Q: What are the sequences?

A: The target, a 4-oxalocrotonate tautomerase domain-containing protein from Fusibacter: MPHIIIKGASEEHVKEISKTLVKPMAEIIKCPEDHITIEYLPTVFYQNGVAGQGAYPFVSIQWFKRDETTCKQVSELFNAFFIQKKYAENAVIFTDLIPTYYFENGQHF

The starting minibinder: GSLNYEGLTPEEKAEYYKLKAIYARLEALLERLEAMGVKEDDPEYQNISGQYYDMMHEYYRFIRRHQ

The predicted pose of the binder on its target:
């Protein structure tokens, strides 16, 4: 159940990610494609009190944990995309979901 | 809620058994790893357990849709 939030990239690039990266990502993760949700989060970055400074693509992934090799493969998938789009830097972070704290329609497993 | 099995189409029954089989296989793989002494911080265990919880969620989504 990879829940993905993307900050610091354009909405157009997030739209393209949703079209082109989901299938190869699902193959890496070994999950159904329809488990992967992608959200665009428009945000304002601040650096030294200046709005619009220090922005970079920041990808947050919440999922049922995989190993480090899988994390590296997923991060490289995003890295290759952002390099092609001429972003100078990017970050991908992973947060493990705890099954008993994950509720869907008021129920967990 | 319980599955309304008699209300499923042939296609839905096929999907039900597919989900059951995948879920059961992942559970059996975890049990084998545990019997071999493989710990929860092992990469293989992490990958199989992640897939197991994904498919458990999919299985219960199916049951919920067909109550």

Q: Where is the site?

A: The binder's second helix lies across mostly loop residues of the target, around M1, K30 to H35, F64 to D67 and P99 to F109. All structures and binding outcomes here are computed, not measured. Each edit changes the binder and is compared with the best design so far.

Q: Would D54->S help or hurt the interaction?

A: Hurt, badly, by prediction. D54 forms a salt bridge with target R66 and a hydrogen bond to the backbone of target M1. Serine is shorter and uncharged, so it probably cannot replace them, and the variant has no reliable modelled placement.

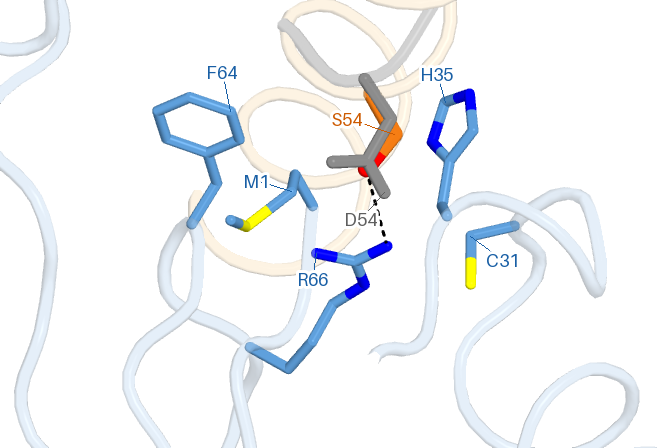
D54->S near target M1 and R66, with the old side chain gray, the new one orange and target residues blue. Throughout, dashed lines are the polar contacts of just the one model drawn; the text goes by what most predictions agree on, which may be fewer bonds.

Q: What's the binding verdict on G50->K?

A: Unfavorable: far weaker predicted binding. The backbone of G50 hydrogen-bonds to target R66. The variant's placement is uncertain, but a long, positive lysine plausibly crowds this close approach and repels the arginine.

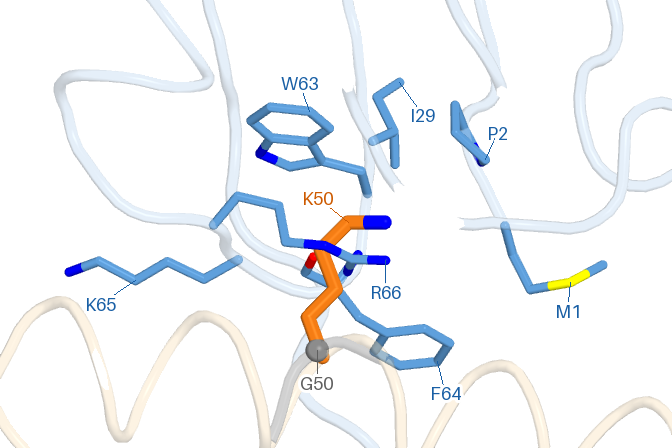
G50->K, laid onto the earlier design's pose, near target F64, K65 and R66.

Q: Is D54->E with H57->S an upgrade?

A: No, a predicted downgrade. E54 keeps the bond to target M1 and reaches C31, F64 and H35, but loses the R66 salt bridge. H57 rests against target Y102 and F109; serine gives up Y102 and hydrogen-bonds to E104. Either loss could be responsible.

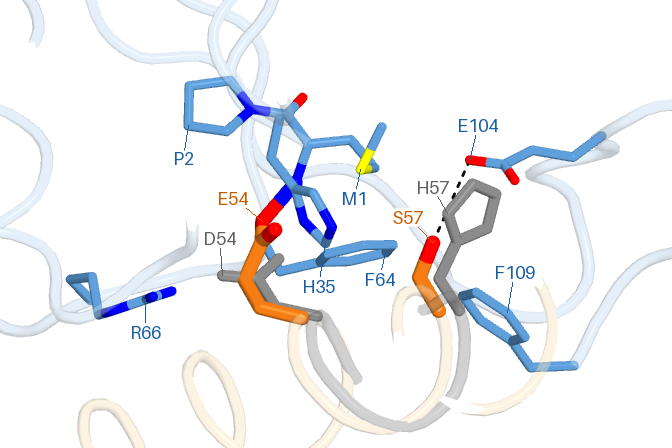
D54->E and H57->S near target M1, H35, R66, E104 and F109.

Q: Before I order P43->N with E58->Q, do they hurt binding?

A: Yes, predicted binding suffers. P43 touches target D67, while E58 hydrogen-bonds to target H35 and sits near the like-charged D34. Glutamine removes that charge, but the variant cannot be placed reliably, so contacts offer no explanation.

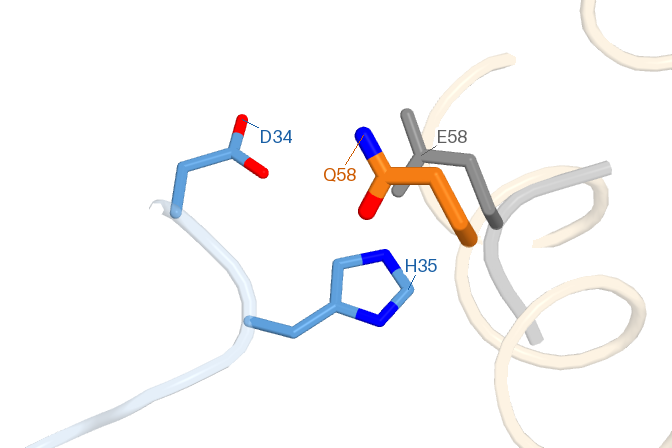
E58->Q near target D34 and H35.

Q: Would E58->N with R61->M help or hurt?

A: Hurt, the predictions say. N58 still hydrogen-bonds to target H35, but M61 loses arginine's contact with target M1 and its salt bridge to E104. Binder R64 also trades its E104 bridge for a hydrogen bond to Q107, and H57 leaves Y102. The lost charge pairs are a plausible cause, though the edits act together.

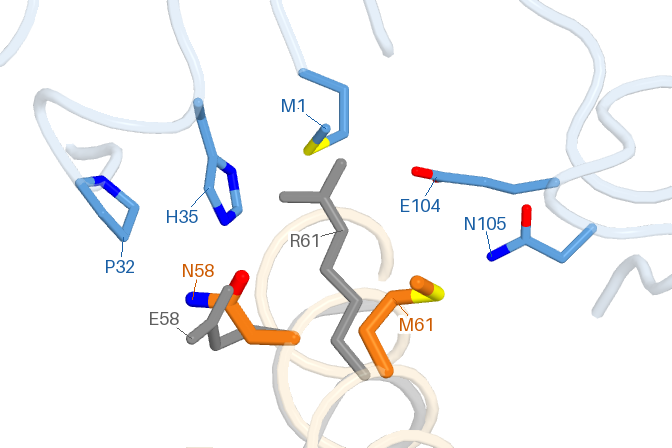
E58->N and R61->M near target M1, H35 and E104.

Q: What's the verdict on R61->Y?

A: Unfavorable: weaker predicted binding. Tyrosine only grazes target E104, losing the salt bridge and the M1 contact, and a new bond from binder R64 to target Q107 does not compensate. Together with the methionine variant, this suggests position 61 needs a positive charge.

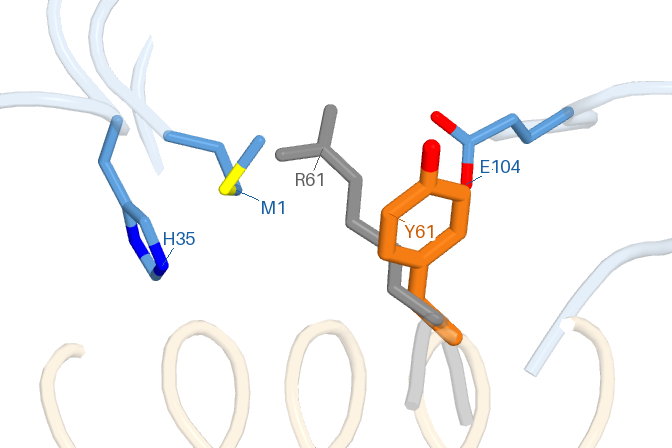
R61->Y near target M1, H35 and E104.

Q: Is Y60->W an upgrade?

A: No, more of a predicted sidegrade. Both rings lie against target F109, and the larger one finds no new partner. Y60 stays.

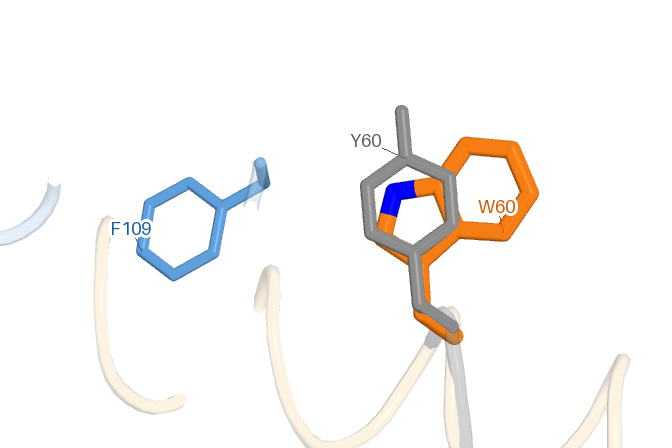
Y60->W beside target F109.

Q: Before I order Y53->F with D54->T, do they hurt?

A: Yes, modelled binding suffers, and the binder's placement becomes doubtful. Y53 nestles against target F64 and P99. Phenylalanine keeps the ring without the hydroxyl, while threonine removes the charge that pairs with target R66. The earlier serine result makes position 54 the likelier cause, without clearing F53.

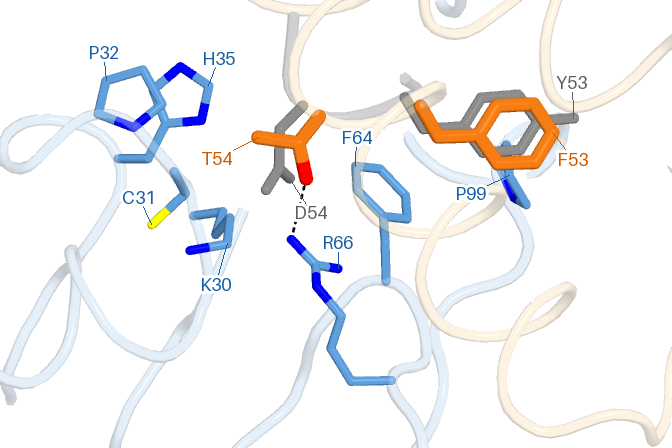
Y53->F and D54->T near target F64, R66 and P99.

Q: Would N47->L with Y60->M help or hurt?

A: Hurt, by a large predicted margin, with no dependable docked structure. N47 hydrogen-bonds to both the side chain and backbone of target D67, which leucine's hydrocarbon side chain cannot do. Methionine also removes the ring beside target F109, so the loss may be shared.

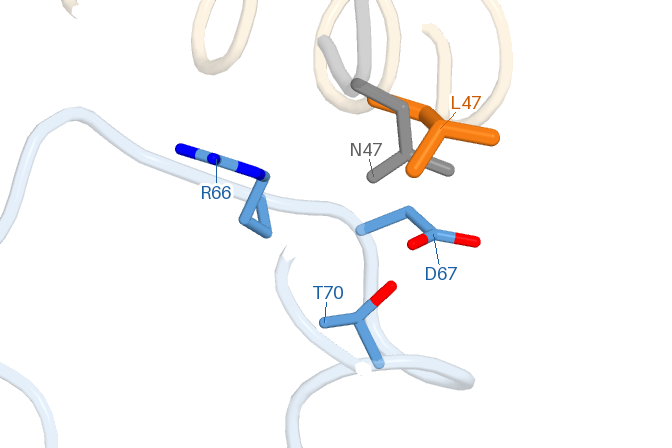
N47->L near target R66, D67 and T70.

Q: What's the verdict on H57->W?

A: Favorable: stronger predicted binding. Histidine touches target Y102 and F109; tryptophan keeps these and also reaches M1, F64, E104 and H108. Its broad ring appears to fill a largely aromatic hollow that histidine only partly occupies. The best design so far now carries W57.

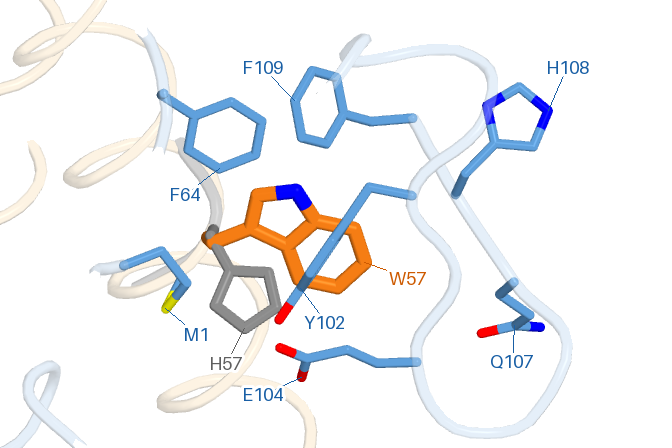
H57->W among target M1, F64, Y102, E104, H108 and F109.

Q: Is M56->R an upgrade?

A: No, a computed downgrade. Arginine touches target F109 just as methionine does, and binder R64 gains a bond to target Q107, so the contacts do not explain the drop. Perhaps a charge is unwelcome against this nonpolar ring.

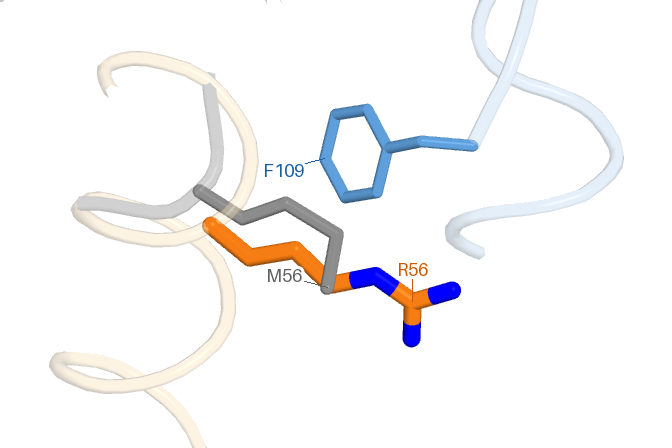
M56->R beside target F109.

Q: Before I order P43->N with M55->I, do they hurt?

A: Yes, binding is predicted to suffer. N43 still meets target D67, I55 still meets target P32, and binder D54 adds a contact with C31. Nothing there accounts for the loss. Both variants carrying N43 fare worse, but neither isolates it.

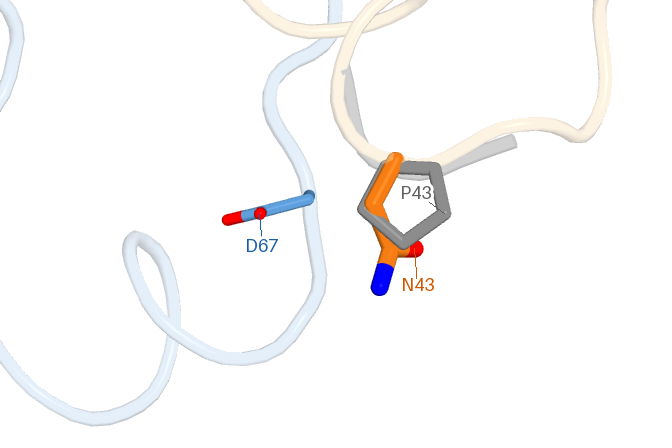
P43->N beside target D67.

Q: Would M56->E with W57->R help or hurt?

A: Hurt, in the model. E56 stays against target F109, again putting a charge there. R57 gains a hydrogen bond to target Y102 and a salt bridge with E104, but loses tryptophan's contacts with F64 and H108, while binder R61 leaves M1. The new polar bonds apparently cannot offset the combined changes.

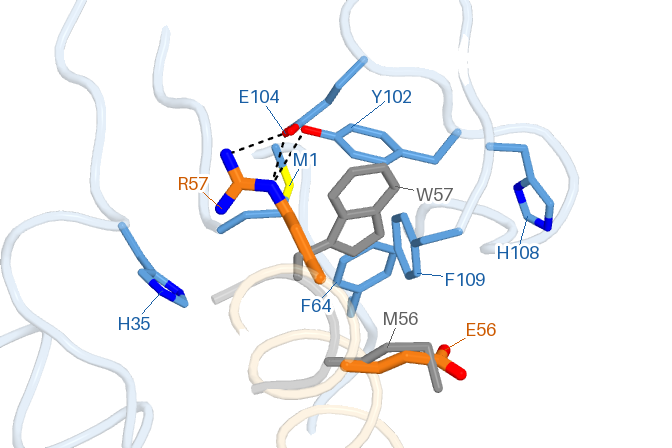
M56->E and W57->R near target F64, Y102, E104, H108 and F109.

Q: What's the verdict on Q51->A with D54->N?

A: Unfavorable: much weaker predicted binding. Alanine loses glutamine's contact with target K30 and just brushes R66. N54, despite resembling aspartate in shape, offers R66 only a hydrogen bond and loses the M1 backbone. Both edits may contribute, but every replacement for D54 appears in a poorer variant.

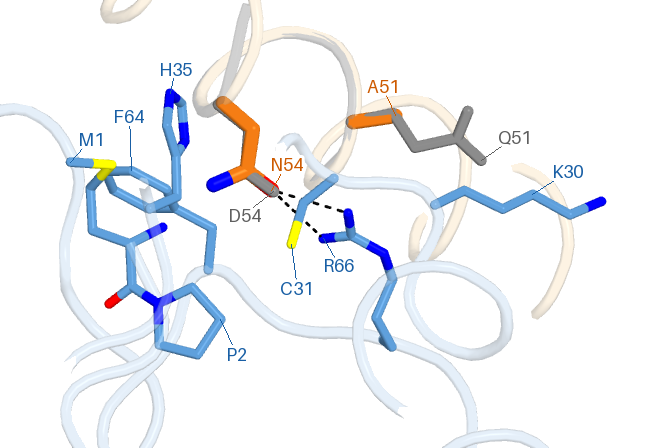
Q51->A and D54->N near target M1, K30 and R66.

Q: Is Q51->E with E58->A an upgrade?

A: Yes, a predicted upgrade. E51 keeps the contact with target K30 and brings an opposite charge, though no salt bridge appears. A58 gives up the hydrogen bond to target H35, now only skimming it and P32, but removes the negative charge near D34. Binder D54 also gains contact with C31. Better charge matching is a reasonable inference, with neither edit isolated. Both carry forward.

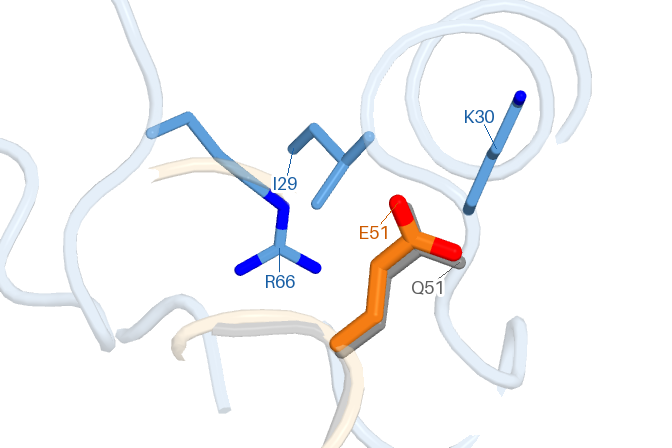
Q51->E near target I29, K30 and R66.

Q: Before I order Q46->T with Y60->W, do they hurt?

A: No, they are essentially neutral in the predictions. Threonine keeps glutamine's contact with target K65 and swaps D67 for R66. Tryptophan stays against target F109 but lacks the hydrogen bond to Q107 that Y60 makes in the best design so far. Neither edit is kept.

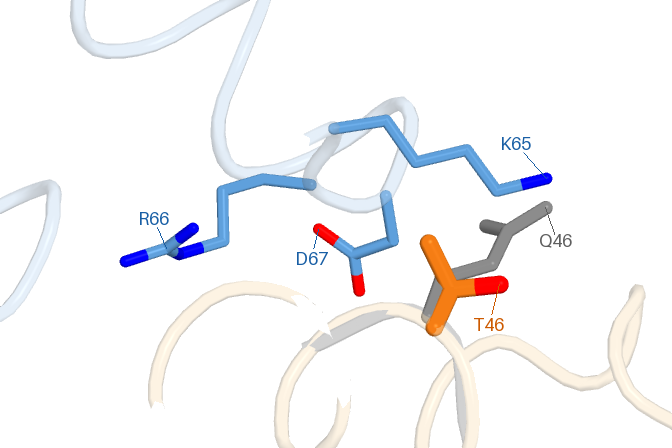
Q46->T near target K65, R66 and D67.

Q: Would K39->P with Q46->R help or hurt?

A: Help, by prediction, and both are kept. R46 retains the contacts with target K65 and D67, adds a hydrogen bond to the backbone of R66 and reaches D96 for a salt bridge. Binder Y45 now meets K65 too. Position 39 lies in a loop and has no lasting target contact before or after. Arginine is the more visible explanation, though proline might contribute by stiffening that loop.

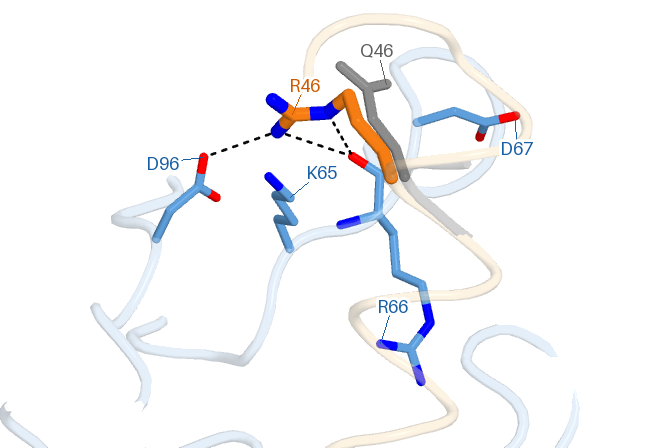
Q46->R near target K65, R66, D67 and D96.

Q: Which design is best overall?

A: The one combining K39->P, Q46->R, Q51->E, H57->W and E58->A: GSLNYEGLTPEEKAEYYKLKAIYARLEALLERLEAMGVPEDDPEYRNISGEYYDMMWAYYRFIRRHQ

Its predicted binding is far better than the starting design's, and its interface is modelled with confidence.

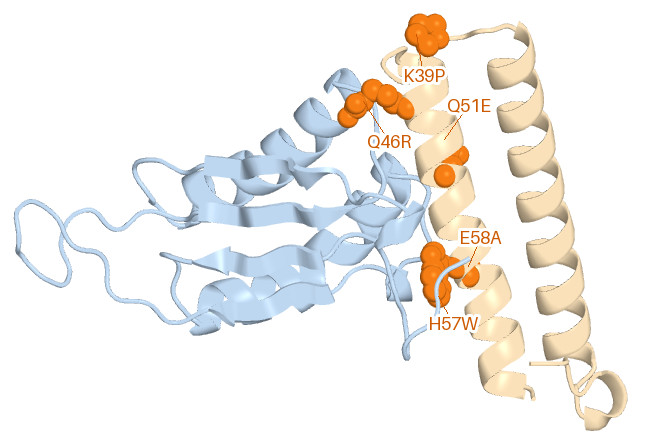
The final complex, with the target pale blue, the binder pale orange and side chains that differ from the start as orange spheres.

Q: What does this target want from a binder?

A: The predictions favor a helix with a precise polar center. Keep aspartate at 54 for target R66 and the M1 backbone, and glycine at 50 for the close approach to R66. Asparagine at 47 suits target D67, although it is only replaced alongside another edit.

They also favor covering the target's aromatic patch: tryptophan at 57 among F64, Y102, H108 and F109, methionine at 56 and either tyrosine or tryptophan at 60 against F109. Y53 against target F64 and P99, M55 against P32 and P43 against D67 are retained, with less direct evidence.

Around these, they favor complementary charges, with arginines at 61 and 64 facing target E104. Paired edits also support arginine at 46 toward target D96, glutamate at 51 beside K30 and alanine at 58 near D34.

Avoid a large, positive residue at 50, charge at 56, a neutral residue at 61 and replacing D54, even with a close relative. Be wary of trading the broad ring at 57 for polar bonds.